# Reading an antibody interface on a B3 domain protein

The surface this antibody covers includes an acidic stretch of helix, the loop after it, lysine-bearing strands and a long loop near the C-terminus. It belongs to a B3 domain-containing protein from Corchorus olitorius, and the sequence shown may be one domain of that protein.

Target: MPENFRKCIEELGGIDINLVMHKVIYDTDLSKTHSRLSMTIKKFLNKFFSDDEERKFMRDKESKEVKLVEPCLRVSKVNMTSWLIGGSDAFVFNNQWNQIVVNNPDTLKTMAIFQIWSFWVPRQLEKPDLGFALIKVGDVPDKESDVKS

Starting antibody Fv: VH: DVQLQESGPSLVKPSQTLSLTCSVTGDSITSARRSWIRKFPGNRLEYMGYVDFDGDTSYNPSLKSRISITRDTSKNQYYLDLNSVTTEDTATYYCANVFSRYWGQGTLVTVSA VL: DIVLTQSPATLSVTPGNSVSLSCRASQSVSKNLHWYQQKSHESPRLLIKFANELESGIPSRFSGSGSGTDFTLSINSVETEDFGMYFCQQLNRYSITFGGGTKLEIK

Folding the sequences together gives this model.
């Protein structure tokens, strides 16, 4: 994790910082009509919910407001809920997602590769906040640069 | 460089409201969770509460009926109000970030008749 | 609340020797434990974050270890500038508390 993102998470009070997944941005993630970022649970490297928490969240069809550290280091909020996409369970960022795309036009592009990190933010004797950071780490190589392998 | 500085009265009478200001320079107050921490005589530290980047607050339950933390983003300041003080509220008060990487110099507030 | 118990309350050491300071939590805080130094008439300074991560600008003679309930701050070859108070702090998801401190003093 780049130092500037780590410091941003720490200044928000973030703890339990874990890499959730590498996410390739597809056209459907940037579509104004879909208005969501998908995070397929089968692709998670580390989970942010316990198995019981995840099961409850999906069973109850919960929507949770989460903190977001955007690729540009702006701090904002998005809603997270669970969907079944193509037969696979996913968490999605929705509602505010189109604005996040507008805020990050140089990084949130088709075939960009992101790391998605999770963290928790303590509250005094209240349910903690959940947060995520979106960090661009590269792009999927283009076919013109394709090397037959 | 980020700097935090406390200001306010050094003496407050019992039953009054203790009111402090934290002035932040070198950073926007909305870029971090902004906290108040106090140190009692005898070196005991107590986390009092915070105001978040969006104005949301959370307070130490022992203080929840008496404490208010507010902010003014146009002045880049945040504030502590502690109501109905007693001599037990005598302490050095610090403004700080949540991880407490940046601390103000501290201001001693004495509660005395 | 999670109680953090620091021991010893006072630790006397000759400069050049190494020391270890203990912080024990009443329940698990995972790795969410941080160490601060406070010298006379100064504000606290963050030394170690997340049990074992050295803060930028802090000398490498400081190190931290532990997880769960038992944590240690180690100072290898204590220097005269290291004398003062040392506090641990925990941030779990539901509370933020400090230990009572250890005074490190010259022997």
């Amino acid at each position: 994790m780049p130092e500037n993102f780590r410091k941003c998470i720490e200044e928000l009070g973030g703890i339990d910082i874990n890499l959730v997944m590498h996410k390739v941005i597809y056209d459907t993630d940037l579509s104004k009509t879909h208005s969501r970022l998908s995070m397929t649970i089968k692709k998670f490297l580390n989970k942010f919910f316990s198995d019981d928490e995840e099961r409850k969240f999906m069973r109850d069809k919960e929507s949770k407001e989460v903190k977001l550290v955007e690729p540009c280091l702006r701090v904002s909020k998005v809603n997270m809920t669970s969907w079944l996409i193509g037969g696979s369970d996913a968490f999605v960022f929705n509602n505010q997602w189109n604005q996040i795309v507008v805020n990050n036009p140089d990084t949130l592009k088709t075939m960009a590769i992101f790391q998605i990190w999770s963290f928790w933010v303590p509250r005094q004797l209240e349910k903690p906040d959940l947060g995520f950071a979106l960090i661009k780490v590269g792009d999927v190589p283009d076919k013109e640069s394709d090397v037959k392998s | 460089d980020v700097q935090l500085q406390e200001s306010g009265p050094s003496l407050v009478k019992p039953s009054q409201t203790l009111s402090l200001t934290c002035s932040v320079t070198g950073d926007s107050i909305t870029s971090a969770r902004r906290s108040w921490i106090r140190k009692f005589p005898g070196n005991r530290l107590e986390y009092m509460g915070y105001v978040d980047f969006d104005g949301d607050t959370s307070y130490n339950p022992s203080l929840k009926s008496r404490i208010s933390i507010t902010r003014d983003t146009s002045k880049n300041q945040y504030y502590l109000d502690l109501n109905s003080v007693t001599t037990e509220d005598t302490a050095t008060y610090y403004c700080a970030n949540v991880f407490s990487r940046y601390w103000g110099q501290g201001t001693l507030v004495t509660v005395s008749a | 609340d999670i109680v953090l118990t620091q021991s010893p309350a006072t630790l006397s050491v000759t400069p050049g020797n190494s020391v270890s300071l203990s912080c024990r939590a009443s329940q698990s805080v995972s790795k969410n434990l941080h160490w601060y130094q406070q010298k006379s008439h100064e504000s606290p300074r963050l030394l170690i974050k997340f049990a074992n991560e050295l803060e930028s600008g802090i000398p490498s003679r400081f190190s931290g270890s532990g997880s769960g309930t038992d944590f240690t701050l180690s100072i290898n070859s204590v220097e005269t500038e290291d004398f003062g108070m040392y506090f641990c702090q925990q941030l779990n998801r539901y509370s933020i508390t400090f230990g009572g401190g250890t005074k490190l003093e010259i022997k």

Residues are numbered sequentially along each chain, without a standard antibody scheme. Every structure and binding effect here is a computational judgment of a modelled interface, and none is measured. Each step mutates the current lead, initially the starting design, and is compared with it.

## The light-chain loops and framework

Step 1. What does light-chain N32K+K49Y do, in CDR-L1 and the framework?

Prediction: The pair is disfavored by the calculation, so the start remains the lead. Light-chain Lys32 turns a hydrogen bond with target Asp16 into a salt bridge. However, Tyr49 only grazes target Glu10, where lysine had formed a salt bridge. Losing that charge pair may outweigh the new one.

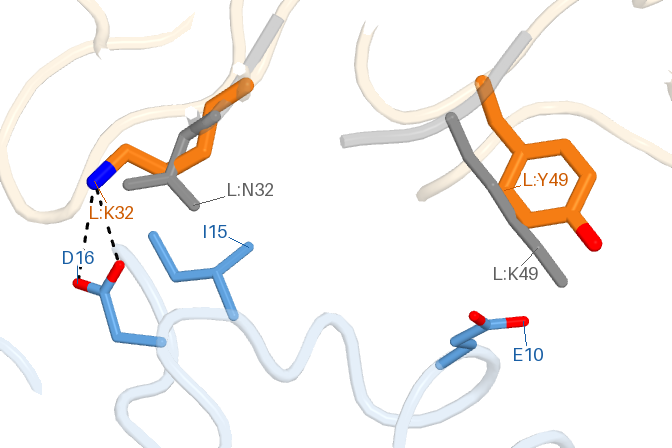
Light-chain N32K+K49Y beside target Glu10, Ile15 and Asp16, with old side chains gray, new ones orange and target residues blue. The close-ups each come from a single predicted structure, whose polar contacts are dashed; the text goes by what most predictions agree on, which may be fewer bonds.

Step 2. How does light-chain R93F+S95R fare in CDR-L3?

Prediction: Binding comes out about the same, and the lead stays. Light-chain Phe93 gives up the salt bridge to target Asp16 but adds packing on Ile15. It keeps the contacts with target Trp120 and Pro128 and the backbone hydrogen bond to Arg123. Light-chain Arg95 now rests against target Leu125, so the gains may offset the loss.

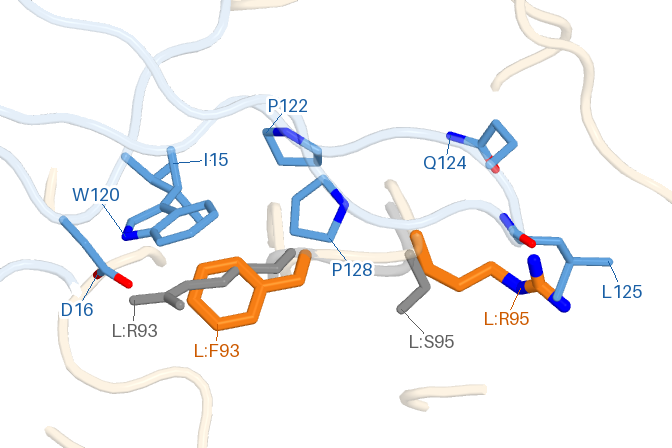
Light-chain R93F+S95R near target Ile15, Asp16, Trp120, Leu125 and Pro128.

## Around target Leu12 and Pro122

Step 3. What happens with heavy-chain R33Y in CDR-H1 and light-chain N92I+I96R?

Prediction: This variant is expected to bind more weakly and is dropped. Heavy-chain Tyr33 still packs on target Leu12 and Val121 but loses arginine's hydrogen bond to the Pro122 backbone. Light-chain Arg96 makes a bond to that backbone while giving up packing on target Gln124. Light-chain position 92 stays peripheral, and no single cause stands out.

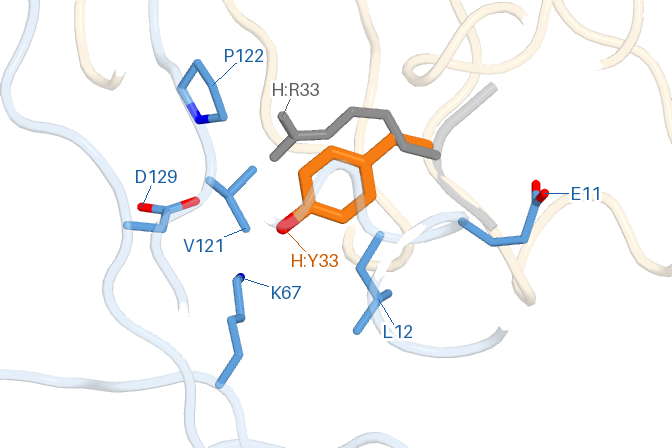
Heavy-chain R33Y with target Glu11, Leu12, Val121 and Pro122.

Step 4. What about heavy-chain F53I in CDR-H2 with light-chain L91M+N92S?

Prediction: The calculation favors the trio, which becomes the current lead. Heavy-chain Phe53 lay along target Lys67, Val75, Ser76 and Lys77, whereas isoleucine settles against the nonpolar Leu12 and Val75. Light-chain Met91 keeps target Pro122 and also reaches Gly13 and Ile15, while Ser92 makes little contact. Better matched hydrophobic packing is a plausible reason, though the credit cannot be divided.

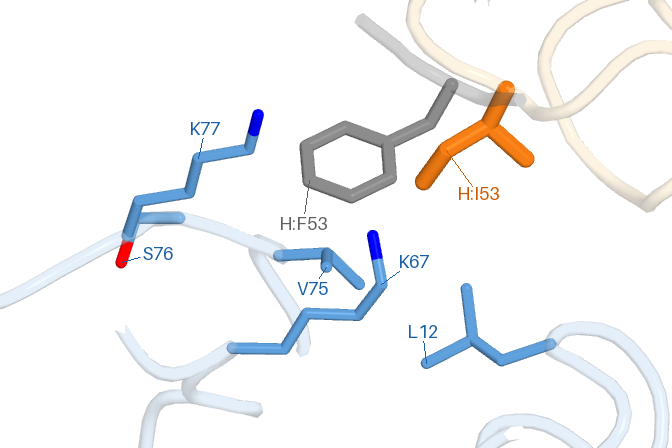
Heavy-chain F53I among target Leu12, Lys67, Val75, Ser76 and Lys77.

## The target loops and lysine-bearing strands

Step 5. What does light-chain N32I do alone?

Prediction: Modelled binding becomes much weaker, and the mutation is discarded. Light-chain Asn32 hydrogen-bonds to both the side chain and backbone of target Asp16. Isoleucine keeps the packing on target Ile15 but can make neither bond, which probably leaves those polar groups poorly satisfied.

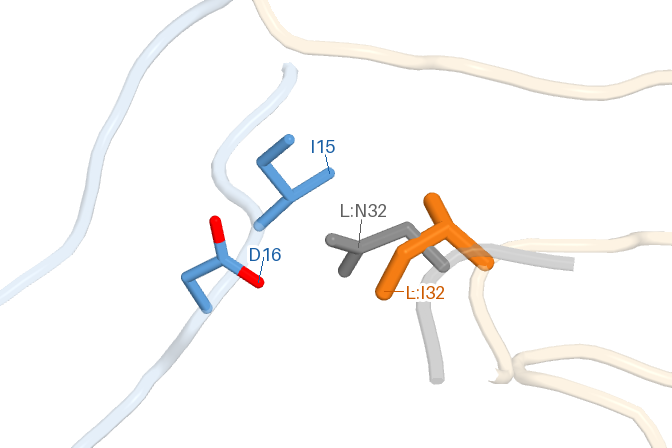
Light-chain N32I beside target Ile15 and Asp16.

Step 6. How do heavy-chain D54G and light-chain Y94A fare together?

Prediction: They are disfavored by the calculation, leaving the lead unchanged. Heavy-chain Gly54 loses the salt bridge and packing with target Lys77. Light-chain Ala94 retains a backbone hydrogen bond to target Leu125 but lacks the ring that covered Glu126 and Pro128. Either loss could matter.

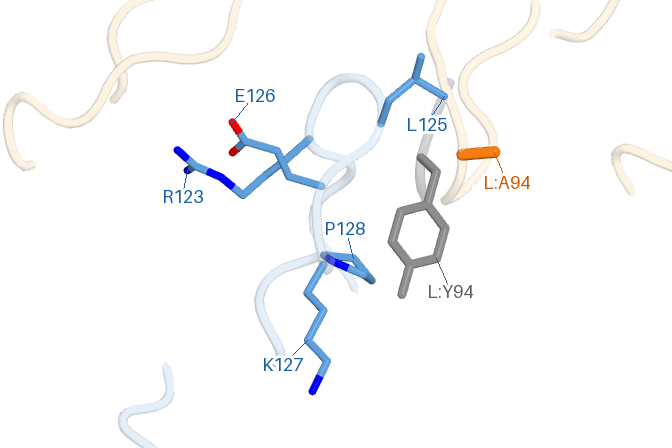
Light-chain Y94A along target Leu125, Glu126 and Pro128.

Step 7. What follows from heavy-chain D52E+Y102F with light-chain F50E?

Prediction: The set is predicted to bind far more weakly and is not kept. Heavy-chain Glu52 loses the salt bridge to target Lys67 yet stays near the like-charged Asp129. Light-chain Glu50 abandons the ring's packing on target Arg6, Glu10, Ile15 and Ile17, and an acid likely sits poorly near Glu10. Heavy-chain position 102 had little contact to lose, but Asn97 and Arg101 on that chain also lose bonds to target Glu11.

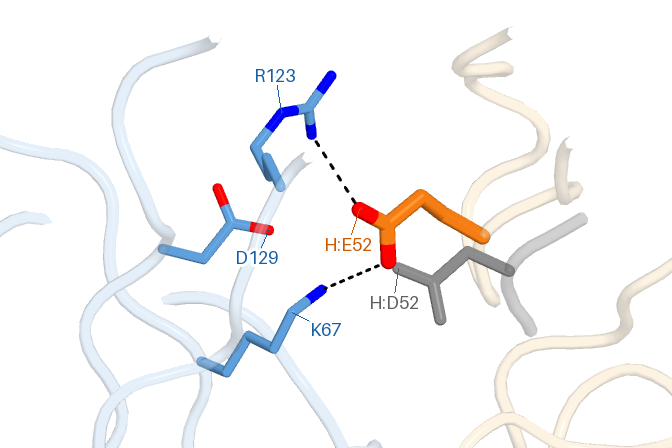
Heavy-chain D52E near target Lys67, Arg123 and Asp129.

Step 8. What if heavy-chain I53V is paired with light-chain R93V?

Prediction: The calculation strongly disfavors the pair, and the lead holds. Heavy-chain Val53 touches target Leu12 but no longer Val75. Light-chain Val93 keeps only target Pro128, losing the Asp16 salt bridge, Trp120 packing and Arg123 backbone bond. Phenylalanine preserved the last two in step 2, suggesting that reach matters at this position.

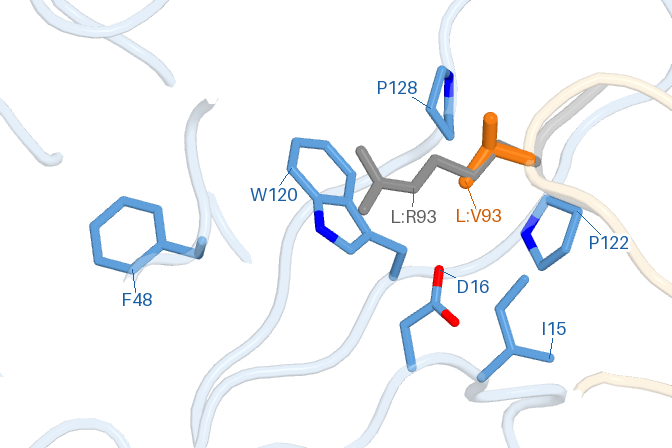
Light-chain R93V with target Asp16, Trp120 and Pro128.

## From the target helix to the long loop

Step 9. How does light-chain F50W do in CDR-L2?

Prediction: Computed binding is weaker, so phenylalanine stays. Tryptophan hydrogen-bonds to target Glu10 and still touches Ile15, but packing on Arg6, Glu10 and Ile17 disappears. Light-chain Asn32 also loses its bond to the target Asp16 backbone. The larger ring seems to fit this spot less well.

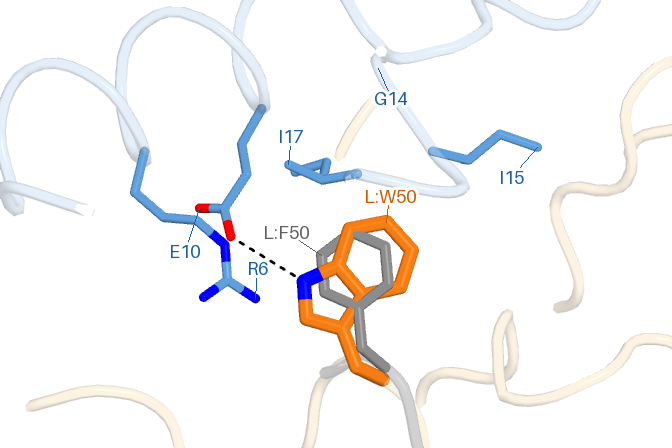
Light-chain F50W beside target Arg6, Glu10, Ile15 and Ile17.

Step 10. What comes of heavy-chain D56W with light-chain R93E+I96W?

Prediction: This combination is heavily disfavored and set aside. The model cannot place it reliably, so its contacts are unknown. In the lead, heavy-chain Asp56 pairs with target Arg123, light-chain Arg93 pairs with target Asp16, and light-chain Ile96 touches target Pro122. Removing one charge, reversing another and adding bulk could each contribute.

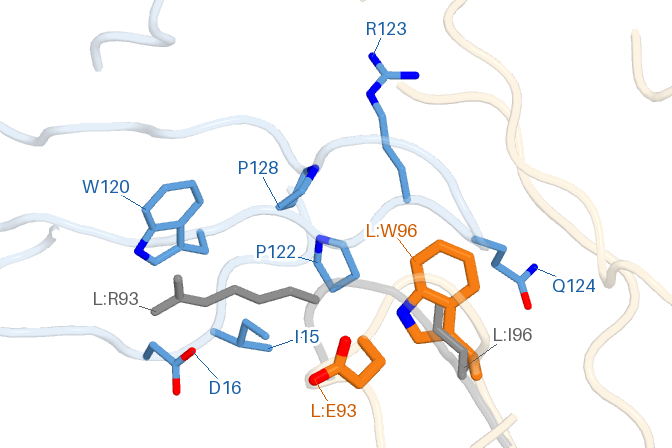
Light-chain R93E+I96W, laid onto the earlier design's pose, near target Asp16, Trp120, Pro122 and Arg123.

## The heavy-chain loops

Step 11. Where does heavy-chain A32T+I53K+S58V land?

Prediction: It is predicted to bind more weakly and is not carried forward. Heavy-chain Thr32 adds a hydrogen bond to the target Glu11 backbone, while Val58 trades one to the target Gln124 backbone for packing. Heavy-chain Lys53 loses target Val75, and neighboring Asp52 loses its salt bridge to target Lys67. A positive charge may be unwelcome so near the target's lysines.

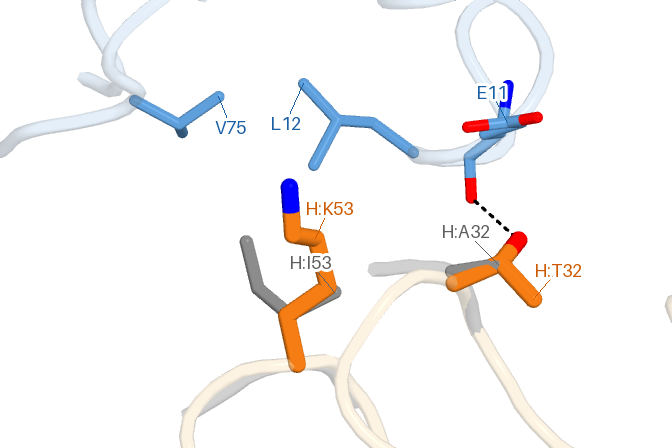
Heavy-chain A32T+I53K with target Glu11, Leu12 and Val75.

Step 12. What does heavy-chain R33V do alone?

Prediction: The design is predicted to bind much more tightly and becomes the current lead. Valine keeps the backbone hydrogen bond to target Glu11 and the packing on Leu12, while giving up Val121 and the Pro122 bond. It also removes a positive charge near target Arg123, which now forms a salt bridge with heavy-chain Asp52. Relieved repulsion is a likely explanation. Tyrosine removed the charge too in step 3, so compact size may also count, although other mutations cloud that comparison.

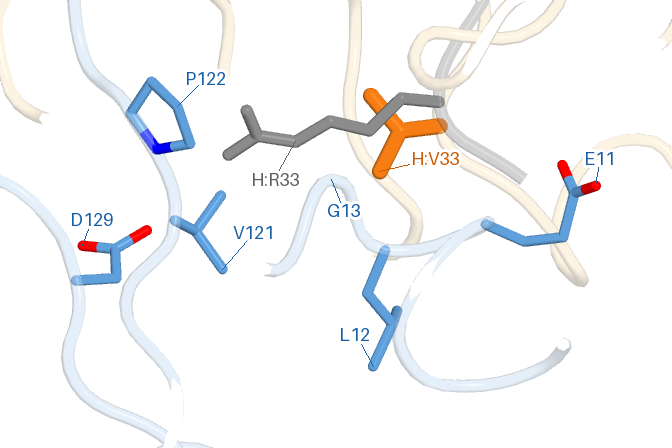
Heavy-chain R33V near target Glu11, Leu12, Val121 and Pro122.

Step 13. How does heavy-chain F99S+S100G fare in CDR-H3?

Prediction: The pair is favored by the calculation and joins the lead. Heavy-chain Phe99 packed on target Glu10, while serine touches both Glu10 and Glu11 and hydrogen-bonds to the latter. A small hydroxyl plausibly suits this acidic patch. Heavy-chain position 100 has no stable contact before or after, though glycine could affect the loop's shape.

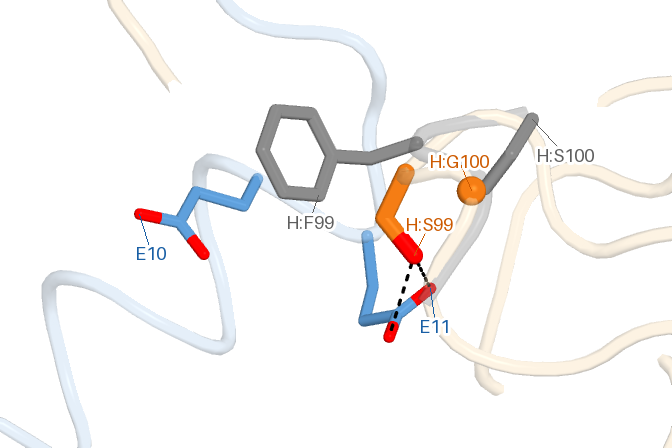
Heavy-chain F99S+S100G beside target Glu10 and Glu11.

Step 14. What about heavy-chain D54Y with light-chain K49R?

Prediction: Computed binding is essentially unchanged, so the lead is retained. Heavy-chain Tyr54 replaces salt bridges to target Lys67 and Lys77 with packing against both. Light-chain Arg49 preserves the salt bridge to target Glu10 but brings its charge near Arg6. The ring may make up for the lost charge pairs.

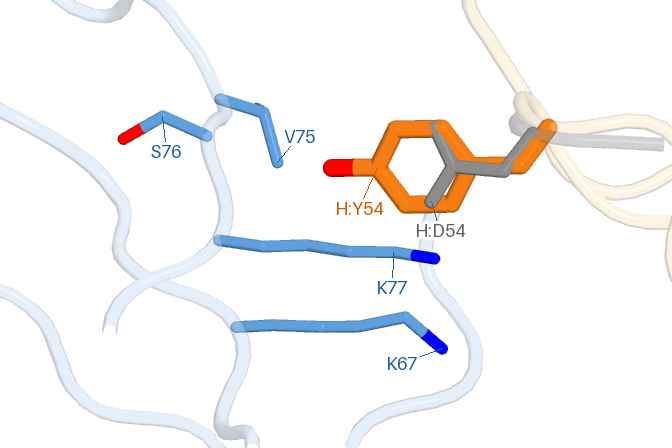
Heavy-chain D54Y with target Lys67, Val75 and Lys77.

## What this target wants

The best design is the lead from step 13, carrying heavy-chain R33V+F53I+F99S+S100G and light-chain L91M+N92S. It is predicted to bind much more tightly than the start, with a confidently modelled interface.

Final design: VH: DVQLQESGPSLVKPSQTLSLTCSVTGDSITSAVRSWIRKFPGNRLEYMGYVDIDGDTSYNPSLKSRISITRDTSKNQYYLDLNSVTTEDTATYYCANVSGRYWGQGTLVTVSA VL: DIVLTQSPATLSVTPGNSVSLSCRASQSVSKNLHWYQQKSHESPRLLIKFANELESGIPSRFSGSGSGTDFTLSINSVETEDFGMYFCQQMSRYSITFGGGTKLEIK

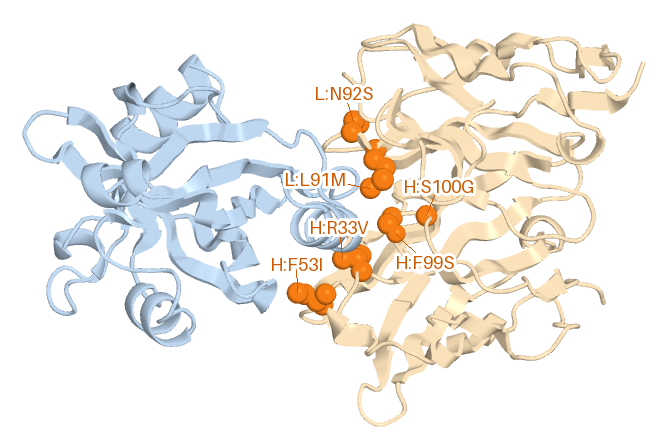
The final complex, with the target pale blue, the binder pale orange and side chains that differ from the start as orange spheres.

The predictions favor polar and positive partners for the target's acids. Heavy-chain Asn97, Ser99 and Arg101 and light-chain Lys49 surround target Glu10 and Glu11, while light-chain Asn32 supplies hydrogen bonds to target Asp16.

Near target Leu12, they favor compact hydrophobic side chains: valine at heavy-chain 33, and isoleucine at heavy-chain 53, long enough to reach target Val75. Heavy-chain Asp52 and Asp54 complement the target's Lys67, Lys77 and Arg123, although tyrosine appears tolerable at 54.

On the light chain, the favored design uses Phe50 against the target helix and Met91 across target Ile15 and Pro122. Large side chains at light-chain 93 and 94 cover the long loop, whose backbone offers hydrogen bonds.

The clearest things to avoid, from single mutations, are arginine at heavy-chain 33, isoleucine at light-chain 32 and tryptophan at light-chain 50. Combined mutations also caution, less firmly, against lysine at heavy-chain 53, acids at light-chain 50 or 93, and short side chains at light-chain 93 or 94.